# Tuning a minibinder against a Terriglobus DUF1569 protein

The binder covers a mostly helical surface of a DUF1569 domain-containing protein from Terriglobus, where leucines, alanines and aromatic rings lie among charged side chains.

Target sequence: MTAAQAVCHMTDSLLYGLNRRTIHTRIKPPLPVGVYKWLALNFPTKWPKGVPTTPEMKQGVGGTPPAEFQCDREALLQALDAFAANREDWPPHPIFAGMTTGEWHRWAWLHTDHHLRQFGR

Starting binder: MTREELKRRVAEARARYEAEVAALRRRLAAATSDEERERLRKEITFRYYKHRFARIRGELEFYLRQLQ

Predicted structure:
């Protein structure tokens, strides 16, 4: 995934959490969902490479394709700001199902950190 | 944005976060009901993640601006 694609992917994911994108696909975890959620959010400090994504957010499939990079960058930064301020009305997560505000914020930080590391940071 | 500007923004954001949390912790210590204590604990958690977001947002912005 290119840096331009990763910017769009992160924005898509944040906008879903803000109810600004629709996702119908669910990903069934290999463990009971509550256990899997707890492990993903609390146990590792870094997510492994190759974490699955839904077709609706996958670059080259349903994910928003890159456009002008400067605009895509600003959209991501604005989505991060909006996500950080959001306190309620969360959708079910495609993998983890229901999450609290604290869990969504923890998820968003881990997700952002994961992709930032993939840029070679 | 330069690396020095990023460091300055991080330091300023940390100072604001620490002041906000200190004020919330004083209110938590003075709280008289379990409902108020729970609300304040949730607010402290919210501020913690907001602060973490601000830091990673700054790192992301710094990196992405180097690409353009």
């Amino acid at each position: 995934m290119t840096a331009a694609q990763a910017v769009c992917h992160m924005t898509d994911s944040l906008l879903y959490g803000l109810n600004r994108r629709t996702i119908h696909t669910r990903i069934k975890p290999p463990l009971p969902v509550g256990v899997y959620k707890w492990l993903a959010l609390n146990f590792p400090t870094k997510w492994p490479k190759g974490v699955p994504t839904t077709p609706e957010m996958k670059q080259g499939v349903g994910g928003t394709p890159p456009a002008e990079f400067q605009c895509d960058r600003e959209a991501l930064l604005q989505a991060l700001d909006a996500f950080a301020a959001n306190r309620e009305d969360w959708p079910p997560h495609p993998i983890f199902a229901g999450m609290t505000t604290g869990e969504w914020h923890r998820w968003a930080w881990l997700h952002t950190d994961h992709h930032l590391r993939q840029f070679g940071r | 944005m330069t690396r020095e500007e990023l460091k300055r923004r991080v330091a300023e954001a940390r100072a604001r976060y620490e002041a906000e949390v200190a004020a919330l912790r004083r209110r938590l210590a003075a709280a008289t009901s379990d409902e108020e204590r729970e609300r304040l604990r949730k607010e402290i958690t919210f501020r913690y993640y907001k602060h973490r977001f601000a830091r990673i947002r700054g790192e992301l912005e710094f990196y992405l601006r180097q690409l353009q």

The 68-residue binder lays its second helix along this surface. Every gain or loss in binding below comes from a model's rating of a predicted interface, so structures and outcomes are computed, not measured. Each candidate makes changes to the best binder so far, the incumbent, and is compared with it.

## Glutamate 43 to arginine

This change is predicted to be deleterious. Binder Glu43 forms a salt bridge with Arg87 in a target loop. Arginine finds no lasting partner there, plausibly because the two positive charges repel.

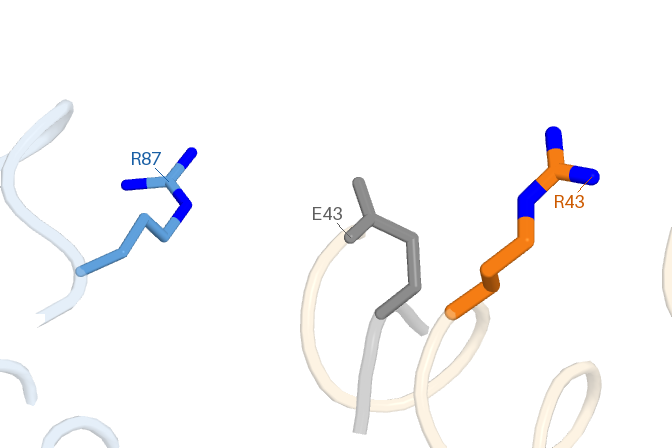
Glutamate 43 to arginine beside target Arg87, with the old side chain gray, the new one orange and the target blue. Each close-up shows one of several predicted models, with close polar atoms joined by dashes; only those that persist from model to model count as bonds in the text.

## Arginine 27 to glutamate

The predicted effect is positive, and this candidate becomes the incumbent. Position 27, in the first helix, stays off the target with either side chain, so the benefit is presumably indirect. Binder Tyr49 gains a hydrogen bond to target Arg106, while binder Ile56 and Leu60 reach target Leu116 and Phe119, respectively.

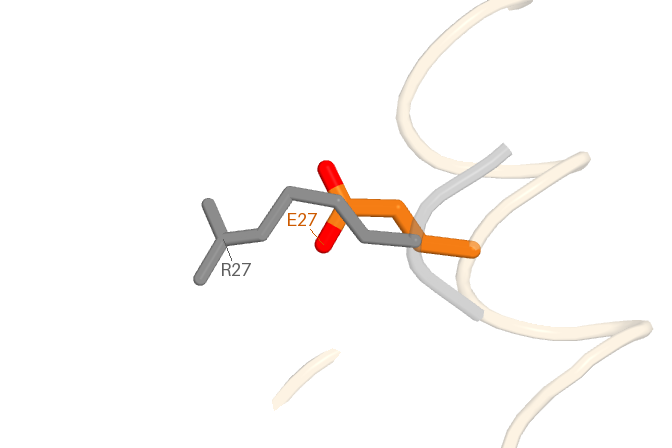
Arginine 27 to glutamate, with no target residue nearby.

## Glutamate 59 to glutamine and leucine 60 to glutamine

This candidate is predicted to bind far worse. In the incumbent, Glu59 pairs with target Arg121, and Leu60 rests against target Leu76 and Phe119. With both replaced, the model cannot place the binder reliably. The lost charge, a polar amide in a greasy patch, or both could be responsible.

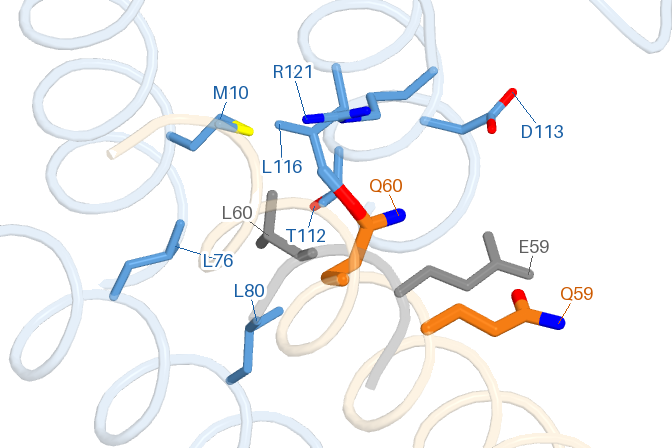
Glutamate 59 and leucine 60 to glutamine, near target Leu76, Leu116 and Arg121.

## Phenylalanine 53 to tyrosine

The change is expected to reduce affinity sharply. Binder Phe53 nestles among target Leu80, Phe83, Ala84, His105, Ala108 and Trp109. Tyrosine hydrogen-bonds to the backbone of target His105 but loses Leu80, Phe83 and Trp109, suggesting that this largely nonpolar pocket accepts a hydroxyl only at the expense of packing.

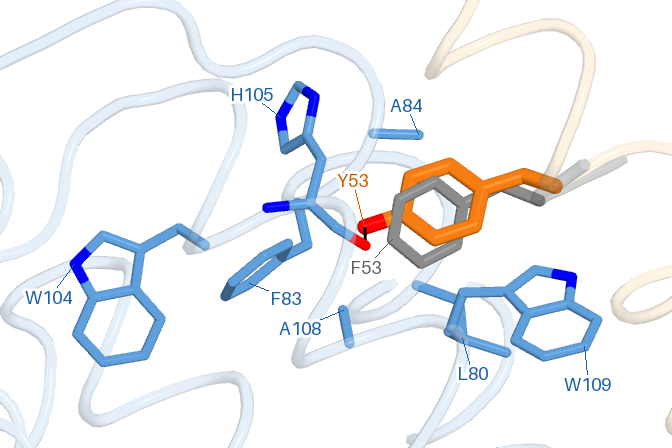
Phenylalanine 53 to tyrosine among target Leu80, Phe83, His105 and Trp109.

## Glutamate 43 to aspartate and leucine 64 to glutamine

By the model, this candidate is much less likely to bind. Binder Leu64 normally sits against target Val7, Phe69, Arg73 and Phe119, while binder Glu43 bridges to target Arg87. No dependable binding mode remains. Glutamine probably suits that oily patch poorly, although aspartate's shorter reach may contribute.

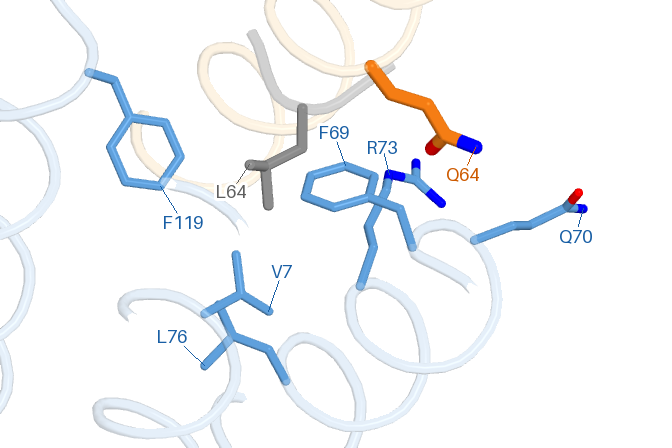
Leucine 64 to glutamine near target Val7, Phe69, Arg73 and Phe119.

## Phenylalanine 46 to tyrosine

The predicted effect is strongly negative. Binder Phe46 touches target Ala85, Arg87 and His105, and tyrosine keeps the first two but loses the histidine. That is a modest shift for such a large penalty, so the hydroxyl may also be costly to bury.

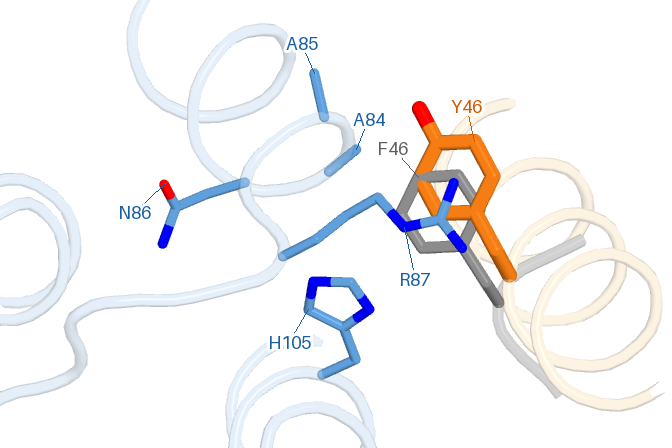
Phenylalanine 46 to tyrosine beside target Ala85, Arg87 and His105.

## Isoleucine 56 to valine and leucine 60 to lysine

Together these are predicted to be highly deleterious. The incumbent's Ile56 lies across target Trp109, Thr112, Asp113 and Leu116, one helical turn from its Leu60. The candidate's placement is uncertain. Burying lysine's charge near target Leu76 and Phe119 is a likely cause, but the smaller valine is not tested alone.

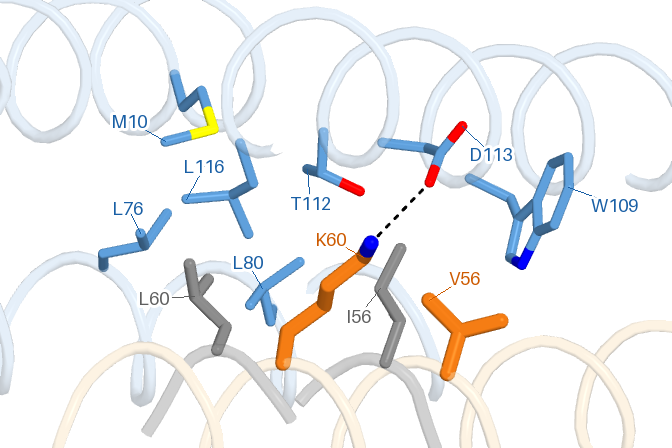
Isoleucine 56 to valine and leucine 60 to lysine, near target Leu76, Trp109 and Leu116.

## Alanine 19 to arginine and alanine 54 to valine

This pair is expected to enhance affinity and is carried forward. The positions lie in the first and second helices, and neither engages the target before or after. Binder Leu60 picks up target Met10, while binder Ile56 and Arg57 lose some packing. The contacts do not clearly explain the gain.

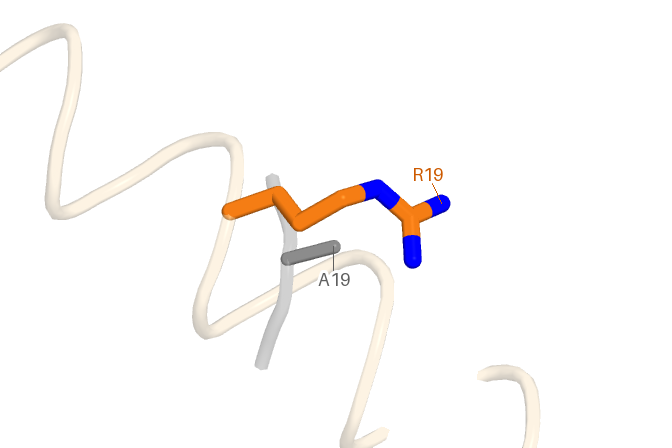
Alanine 19 to arginine, with no target residue in range.

## Lysine 50 to alanine

This change is predicted to be neutral, so the incumbent stays. Although position 50 is on the binding helix, neither side chain holds a contact with the target, which fits the result.

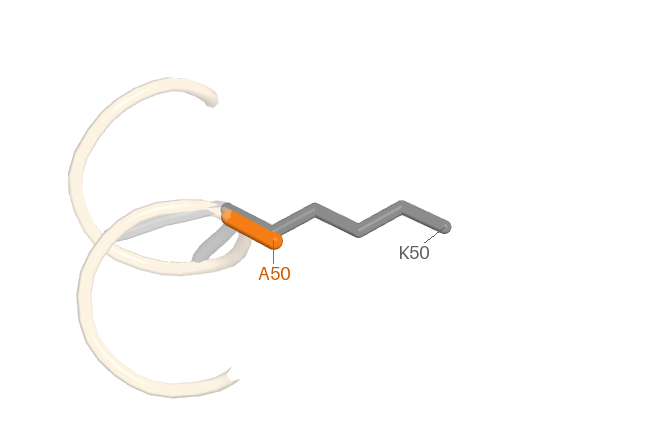
Lysine 50 to alanine, with no target residue close by.

## Valine 10 to phenylalanine and histidine 51 to glutamate

The candidate is predicted to bind better and takes over as the incumbent. Neither position, one on each helix, has a steady target partner in either design. Binder Phe53 trades target Trp109 for Phe83, binder Arg57 regains packing against target Asp81, and binder Leu60 leaves target Met10. The helix may settle differently, but neither change can be credited alone.

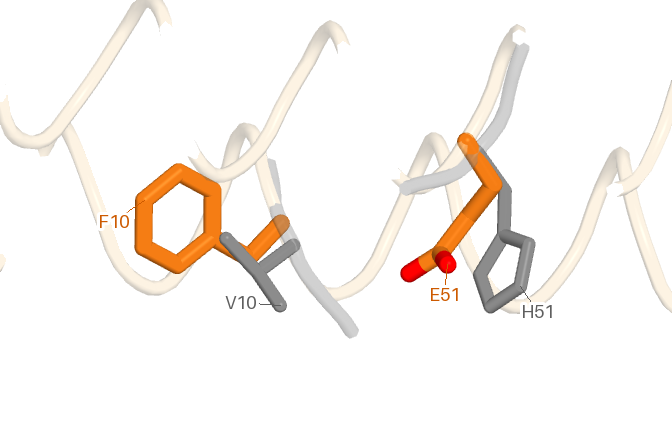
Valine 10 to phenylalanine and histidine 51 to glutamate, with no target residue nearby.

## Arginine 57 to proline

Predicted affinity falls steeply. Binder Arg57 leans on target Leu77 and forms a salt bridge with target Asp81. With proline, the model finds no convincing complex. Proline removes the charge and probably also distorts the binding helix.

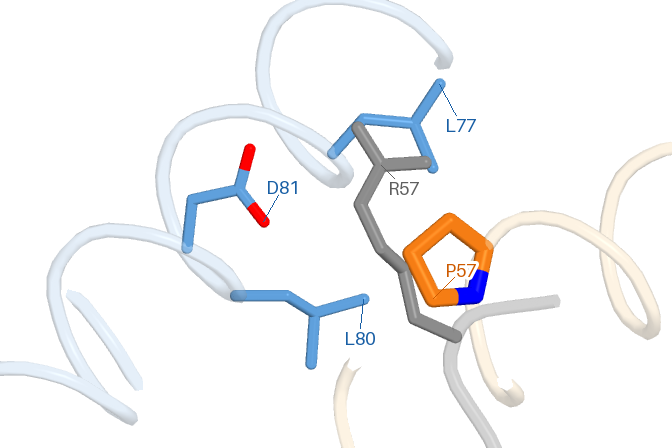
Arginine 57 to proline beside target Leu77, Leu80 and Asp81.

## Arginine 52 to valine

The predicted effect is neutral, and the change is not kept. Both side chains lie against target Trp109, suggesting that this contact relies on a carbon surface more than on positive charge.

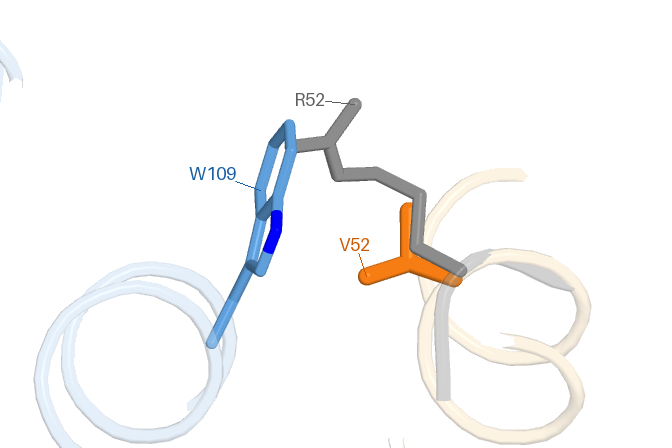
Arginine 52 to valine beside target Trp109.

## Isoleucine 56 to arginine and leucine 60 to phenylalanine

This candidate is less likely to bind, by the model. Binder Arg56 adds hydrogen bonds and a salt bridge to target Asp113, but approaches the like-charged target Arg121. Binder Phe60 extends its packing to target Met10, Leu80, Thr112 and Leu116. Further along, however, binder Tyr63 loses target Phe119, and binder Arg65 loses its bridge to target Glu74. The added bulk may unseat that end of the helix.

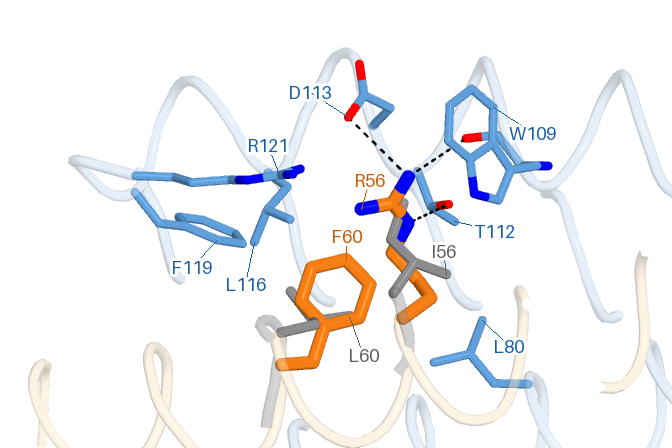
Isoleucine 56 to arginine and leucine 60 to phenylalanine, near target Asp113, Phe119 and Arg121.

## Phenylalanine 46 to leucine and arginine 52 to glutamate

These changes are expected to reduce affinity greatly. Where the ring packs against target Ala85, Arg87 and His105, leucine only grazes target Arg87, Thr101 and His105. Binder Glu52 still meets target Trp109. Lost ring packing is a plausible cause, though the charge reversal may add to it.

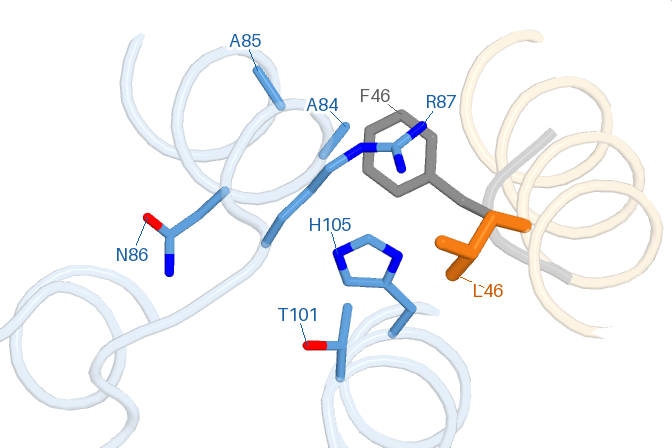
Phenylalanine 46 to leucine near target Ala85, Arg87, Thr101 and His105.

## Phenylalanine 46 to leucine and tyrosine 49 to arginine

The pair is predicted to be deleterious. Binder Leu46 retains only target Arg87. Binder Arg49 keeps target His105 but swaps target Arg106 for Trp109, perhaps avoiding a like charge. The salt bridge from binder Glu43 also disappears, so this end seems more loosely held.

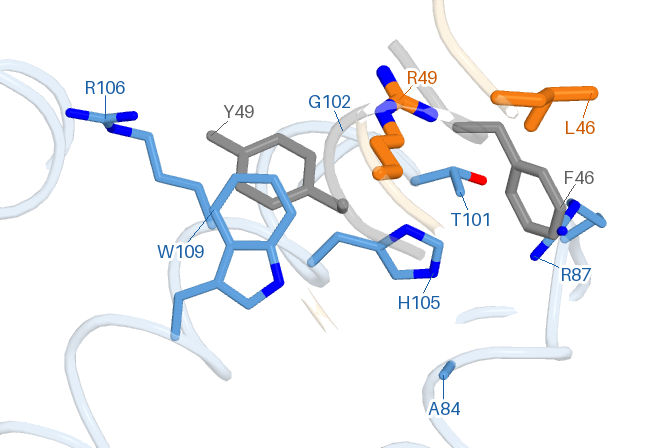
Phenylalanine 46 to leucine and tyrosine 49 to arginine, near target Arg87, His105, Arg106 and Trp109.

## Isoleucine 56 to proline and leucine 60 to phenylalanine

This candidate is predicted to bind much worse. The original side chains cover target residues including Trp109, Thr112 and Leu76, whereas the new design has no reliable placement. The earlier candidate with Phe60 and Arg56 still docks, which points to proline, probably through disruption of the helix.

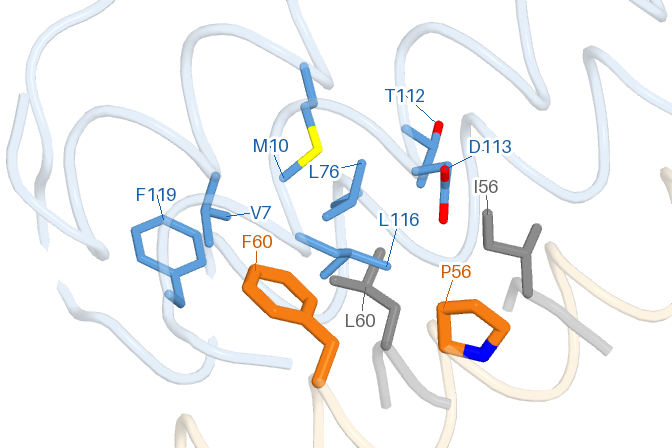
Isoleucine 56 to proline and leucine 60 to phenylalanine, near target Leu76, Trp109 and Phe119.

## Glutamate 43 to glycine and phenylalanine 46 to histidine

The predicted effect is large and negative. Glycine gives up the salt bridge to target Arg87. Histidine hydrogen-bonds to that arginine but loses target Ala85 and His105. The new bond apparently cannot compensate, and glycine may also weaken the helix.

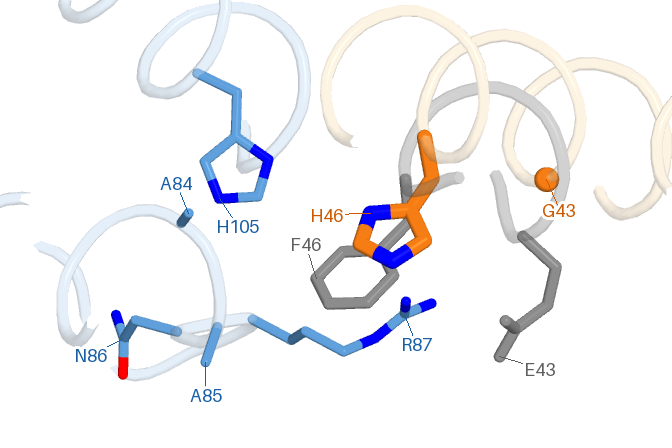
Glutamate 43 to glycine and phenylalanine 46 to histidine, near target Ala85, Arg87 and His105.

## Arginine 52 to phenylalanine and arginine 57 to lysine

This combination is expected to reduce affinity. Binder Phe52 stays on target Trp109, while binder Lys57 keeps target Leu77 and the bridge to Asp81, and adds target Leu80. These contacts leave the decline unexplained.

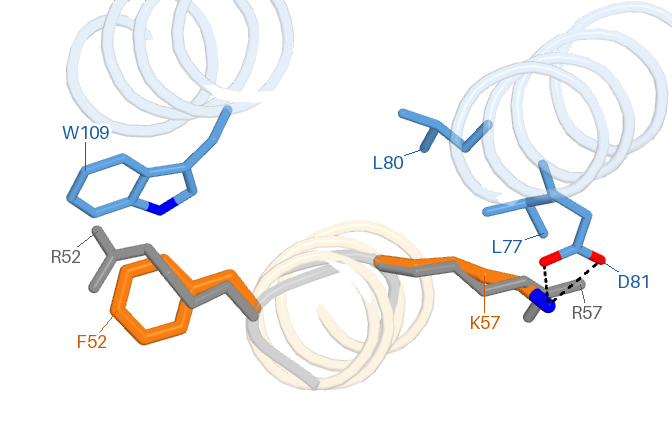
Arginine 52 to phenylalanine and arginine 57 to lysine, near target Leu77, Asp81 and Trp109.

## The final design and what this target wants

The best design carries valine 10 to phenylalanine, alanine 19 to arginine, arginine 27 to glutamate, histidine 51 to glutamate and alanine 54 to valine. It is predicted to bind far better than the start, with a confidently modelled interface, although none of these residues steadily touches the target.

Final binder: MTREELKRRFAEARARYEREVAALRRELAAATSDEERERLRKEITFRYYKERFVRIRGELEFYLRQLQ

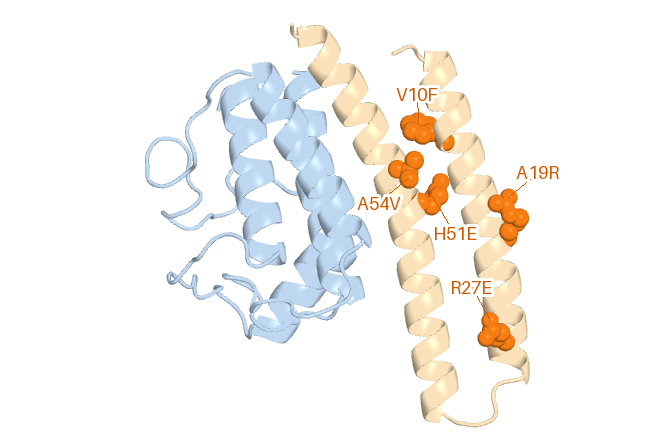
The final complex, with the target pale blue, the binder pale orange and the changed side chains as orange spheres.

The predictions favor an unbroken binder helix with a hydrophobic stripe. Positions 46 and 53 prefer phenylalanine, and even tyrosine is costly at either. Ile56, Leu60 and Leu64 appear best left aliphatic, though that evidence comes from paired changes. Beside the stripe, the model favors binder Glu43 facing target Arg87 and binder Arg57 facing target Asp81. Binder Tyr49 and Tyr63 add packing, but neither is tested alone.

Position 50 tolerates alanine and position 52 tolerates valine, while the predicted gains come from positions off the contact face. The changes to avoid, by the model, are polar or charged groups in the stripe, a positive charge at position 43, and proline within the binding helix.